# Shaping a nanobody against an Ignatzschineria transporter

A lone histidine stands among the threonines of an exposed set of strands on the target, a transporter protein from Ignatzschineria. These strands and their neighbouring loops form the site for a nanobody binder. Every structure and every effect on binding described here is computed rather than measured.

Target sequence: MQKVSARNQLVGKVSAIFEGSVNNEVIVTLDNGDELVTVITKQSCSTLDIAIGTKVMAIIKAPWVVLASPDCQWQFSARNQFEGTITSVMEGAVNSTIHFTTSKGLTLCAVVTNESVEGMGLEKGKDILGLVKASSIILATEKH

Starting nanobody: EVQLVESGGGLVQAGGSLRLSCVASGITLSDEDIAWYRQPPGNERDWVATIFGDDIILADSVKGRFTVSRDNAKNTLYLQMNSLEPEDTATYYCWDQDGGIWGQGTLVTVSS

Predicted structure:
Amino acid sequence: MQKVSARNQLVGKVSAIFEGSVNNEVIVTLDNGDELVTVITKQSCSTLDIAIGTKVMAIIKAPWVVLASPDCQWQFSARNQFEGTITSVMEGAVNSTIHFTTSKGLTLCAVVTNESVEGMGLEKGKDILGLVKASSIILATEKH
Amino acid sequence: EVQLVESGGGLVQAGGSLRLSCVASGITLSDEDIAWYRQPPGNERDWVATIFGDDIILADSVKGRFTVSRDNAKNTLYLQMNSLEPEDTATYYCWDQDGGIWGQGTLVTVSS
């Protein structure tokens, strides 16, 4: 049972690729229908043989998921903005693990400080916005 | 090796009730994010409900009518559907998010 250490391991298929000069924008449609925007170097795309239809696992560390209030006055540059509802809050010694579920049923895990939980009033049933930078997502493909 | 098998679907009159089961093998359901989805004829799959640990969340369209429970000894997830409407007609699936595994589905037909 060897697993990657990240809390978010999301299976899907590559649905679009937009080539840039240094990096490619790789769109992944997850098994539940949600979409992810990723930014991967051209070399990595080549090494992993990424093409439309390629099965991938998207890896997102829970601390890299930023939570914002849906009524926040700011607009965000993060390409992935998941609207959802908090399904659990698990308090640790200094940090809390937050699970939230999108309208299409994808559950994501964020790790935030206990101060953030208190300051934002994070609790089960609260609507939340999860922010994930496209460049923070690691893509993996199956080994041959 | 990981398998999800839904059962309990059938024909039911509007206003009736039905309980669906999702039996898992190769995983322990209490350790997983498990969800119910449904696919109405000719439409996309819609999320119905998710269970994570003891926490349950339902889609707005089924709140007050559907409930979710789990029997850990039988490694089985249940979807209790009450006050069924013709719009609830769909193939119902369970989904293991971590494994990316879908069951084969069970058909529910609600007649008027």

Residues are numbered sequentially along each chain, without an antibody numbering scheme. Every substitution is in the binder, and each mutant is built from and compared with the current lead, the best design so far.

## CDR3 against the target's loops and strands

The interface after W95D is predicted to be far less stable. The binder's W95 rests against target D31 and N32, but the mutant cannot be placed reliably. Aspartate removes a broad ring and would bring a negative charge near D31, either of which could explain the loss.

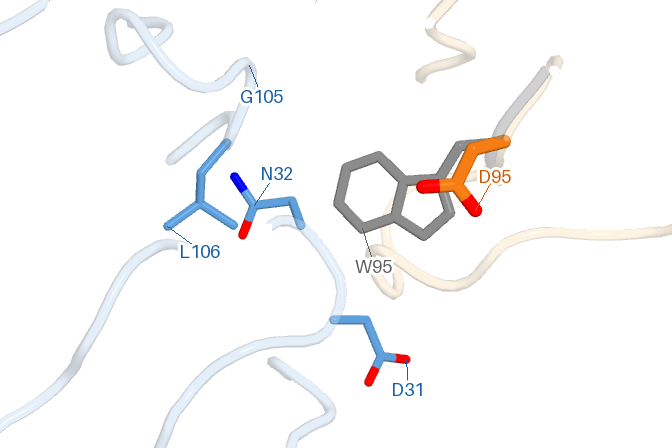
W95D overlaid on the earlier pose, with the old side chain in gray, the new one in orange and target D31, N32, G105 and L106 in blue. Dashes in these pictures mark polar contacts in a single prediction; the text counts only contacts that most of the models share.

Let's talk about Q97M, which is expected to hurt binding badly. The binder's Q97 lies against target L106 and T107 and hydrogen-bonds to the T107 backbone. Methionine has similar reach but no amide to make that bond, which may be why no dependable pose emerges.

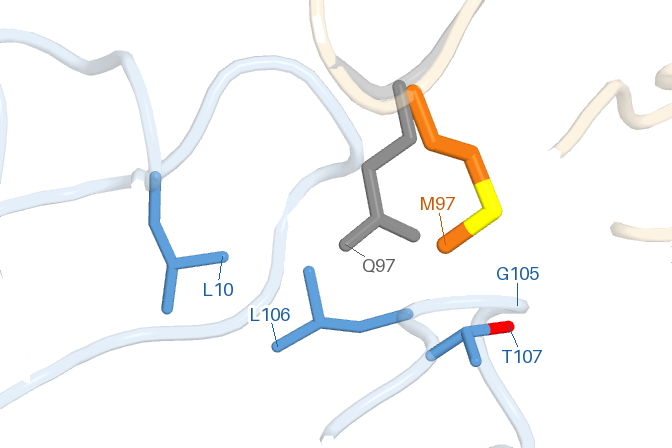
Q97M overlaid on the earlier pose, near target L10, G105, L106 and T107.

## CDR2 and the CDR3 rim

With D55Q, the binder is predicted to engage the target far less readily. D55 in CDR2 meets target T87, S88 and K124, forming a salt bridge with the lysine. The mutant's placement is uncertain, plausibly because neutral glutamine cannot keep that charge pairing.

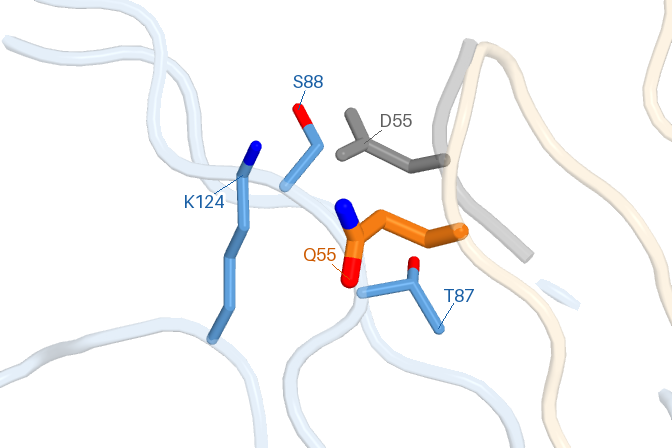
D55Q beside target T87, S88 and K124.

The modelled interface after D55L/G100Y is far less stable. Leucine gives up the salt bridge, while tyrosine adds bulk in CDR3 where glycine only grazed target D31. No trustworthy pose results, and the two effects cannot be separated.

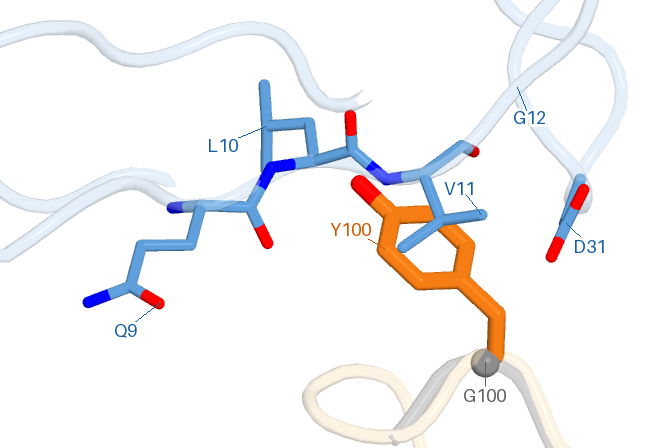
G100Y overlaid on the earlier pose, near target Q9, V11 and D31.

Next is T50I, which is predicted to hurt binding severely. T50 in CDR2 lightly brushes target T101, G105 and T107, and with isoleucine the complex has no clear arrangement. The position may need a hydroxyl or lack spare room, but such faint contacts do not settle it.

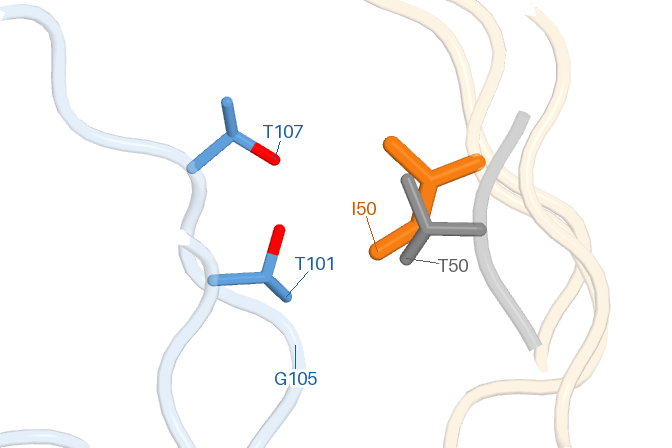
T50I beside target T101, G105 and T107.

Carrying D98N, the binder is expected to bind far more readily. D98 in CDR3 just reaches target Q9, and asparagine also skims V11 and M57. Shedding a charge beside these nonpolar residues may help, although the light contacts hardly explain so large a change. This mutant replaces the starting design as the current lead.

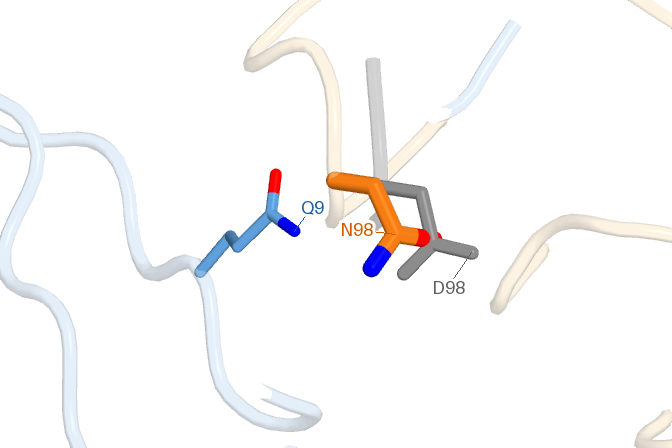
D98N beside target Q9.

The interface after N98D/G100F is computed to be less stable. Phenylalanine settles against target Q9 and V11, where glycine only brushed V11 and D31. However, the restored D98 has no lasting target contact, and binder W95 loses its packing against D31. Undoing D98N probably contributes, so the phenylalanine's own effect is unclear.

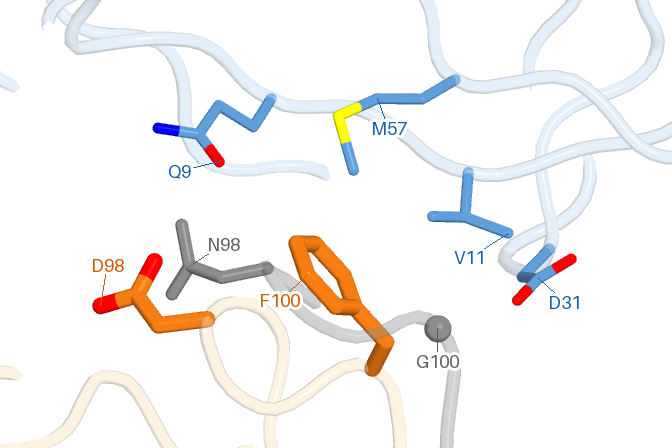
N98D/G100F with target Q9, V11, D31 and M57.

Consider D55S, which weakens predicted binding. In the current lead, D55 leans on target T87 and pairs with K124, whereas serine hydrogen-bonds to the T87 backbone. Serine, glutamine and leucine all lack the negative charge, suggesting that the salt bridge is what matters here.

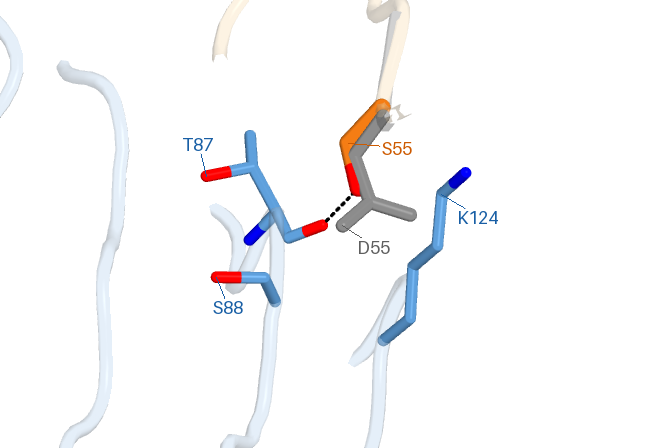
D55S beside target T87, S88 and K124.

With G99T, the modelled binder attaches less readily. Both glycine and threonine make only glancing contact with target V11, so the contacts offer no explanation. One possibility is that CDR3 needs a backbone shape that glycine adopts more easily.

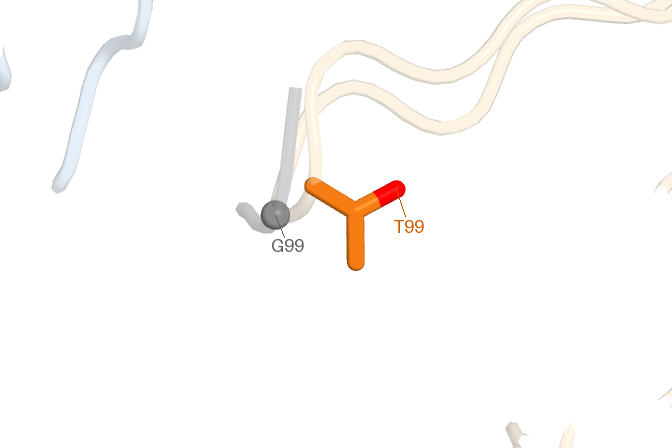
G99T, with no target residue close enough to be drawn.

## The histidine patch and the flanking loops

The interface after F52S/N98Y is predicted to be less stable. F52 in CDR2 sits against target H99, which the small serine scarcely reaches. In CDR3, tyrosine trades asparagine's light contacts with target Q9, V11 and M57 for a hydrogen bond to the R7 backbone. Either substitution could be responsible.

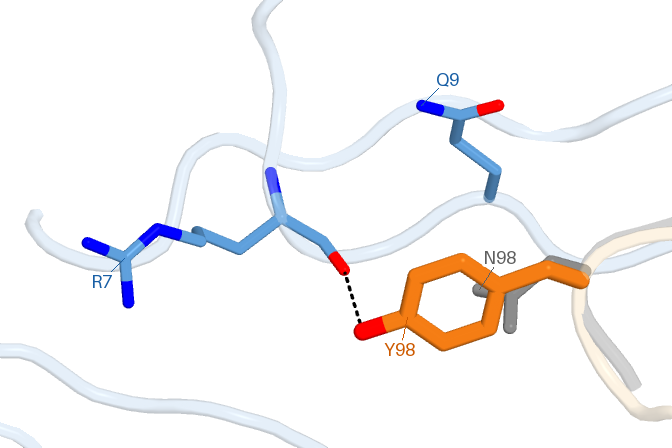
N98Y beside target R7 and Q9.

Let's turn to I34M/G100S, which is expected to help binding. Where glycine merely skimmed target V11 and D31, serine fits against both and hydrogen-bonds to D31. Binder position 34 in CDR1 has no persistent target contact before or after. Elsewhere, binder D33 loses its packing with target T107, as does W95 with D31.

A small hydroxyl donor suits a neighbouring carboxylate, but methionine could also act within the nanobody's fold, so the credit belongs to the pair. Both join D98N in the current lead.

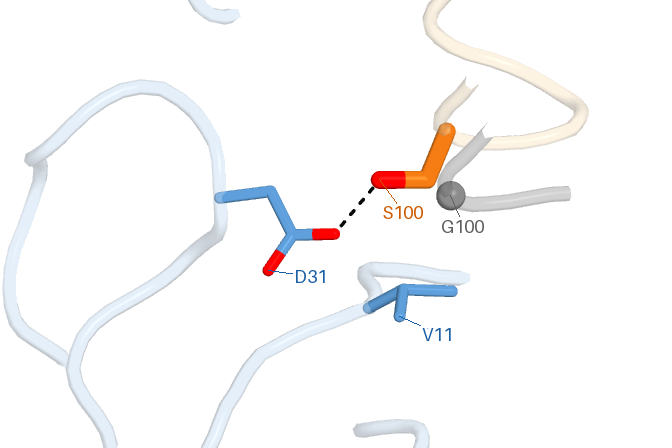
G100S beside target V11 and D31.

Given F52Y/I57M, the binder is predicted to bind less readily. Tyrosine keeps the ring contact with target H99. Methionine in CDR2 touches target T85 as well as the T87 that isoleucine met, and binder D33 regains its packing with T107. Added contacts evidently do not guarantee a better design.

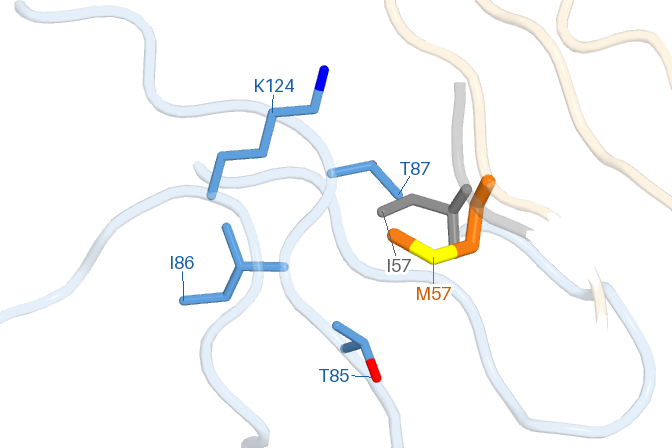
I57M with target T85, I86, T87 and K124.

The modelled interface after F52Y alone is about as stable as before. The ring still lies against target H99 and adds a hydrogen bond to it, while binder D33 again meets T107. This points to I57M as the likely liability in the previous pair, perhaps because flexible methionine fits the strand less well than branched isoleucine. The current lead keeps F52.

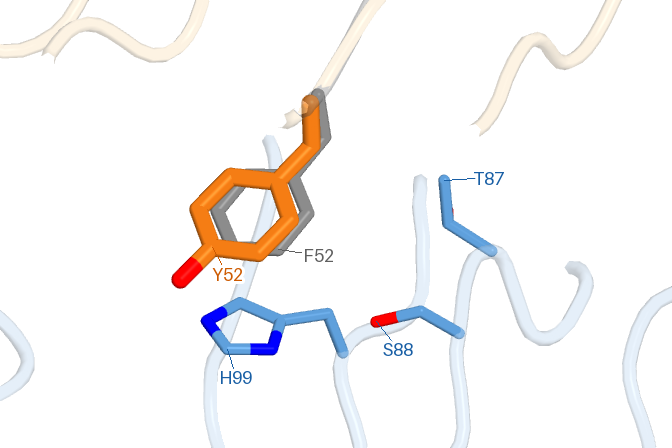
F52Y beside target T87, S88 and H99.

Now take F52I, which improves predicted binding. Isoleucine retains the contact with target H99 and also nestles against T87 and T107. The binder's framework Y37 gains a hydrogen bond to the target's G105 backbone, and the backbone of binder I56 gains one to K124. A compact, branched side chain may let the surfaces settle together better than a ring does. F52I is carried forward.

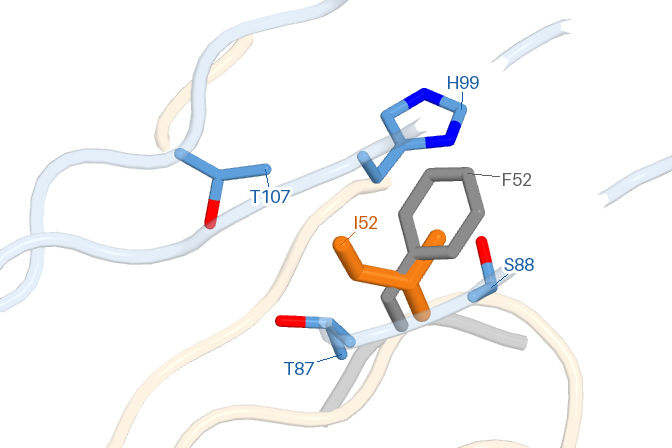
F52I with target T87, S88, H99 and T107.

With D33I, the binder is expected to bind more readily. D33 in CDR1 only grazes target T107 in the current lead, whereas isoleucine presses against it, and binder I52 gives up its own packing there. A nonpolar side chain plausibly suits threonine's methyl group better than a carboxylate does. The substitution is kept.

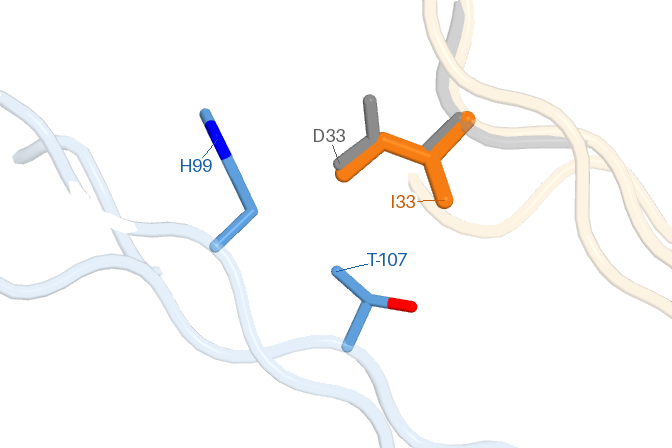
D33I beside target H99 and T107.

## The whole interface

The best design overall carries D33I/I34M/F52I/D98N/G100S. Its interface is modelled with confidence, and it is predicted to bind far better than the starting nanobody.

Final nanobody: EVQLVESGGGLVQAGGSLRLSCVASGITLSDEIMAWYRQPPGNERDWVATIIGDDIILADSVKGRFTVSRDNAKNTLYLQMNSLEPEDTATYYCWDQNGSIWGQGTLVTVSS

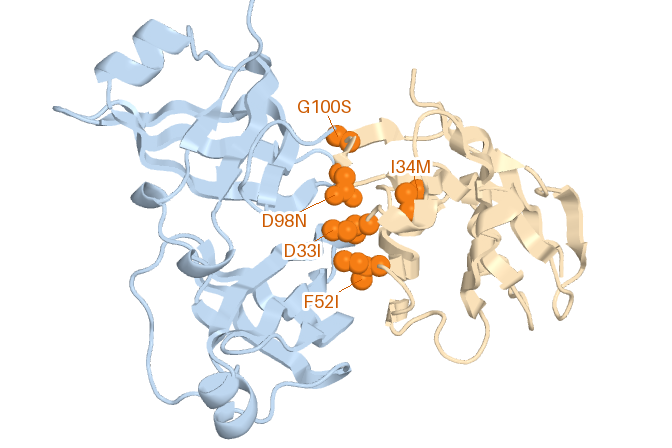
The final complex, with the target in pale blue, the binder in pale orange and the side chains that differ from the start as orange spheres.

Across the target's threonine-rich strands and H99, the predictions favor branched nonpolar side chains, with isoleucine at binder positions 33, 52 and 57. Around them, they favor specific polar partners: the charge of D55 for target K124 and the amide of Q97 for the T107 backbone. Binder W95 supplies a large ring against target N32. Framework Y37 and W47 cover the target loop around K104, although neither is varied here.

At the CDR3 rim, the predictions prefer neutral N98, glycine at 99 and a small hydrogen-bonding S100, which is tested only together with M34. They argue against removing the charge at binder position 55, placing aspartate at 33, 95 or 98, using methionine at 57 or 97, and replacing T50 with isoleucine.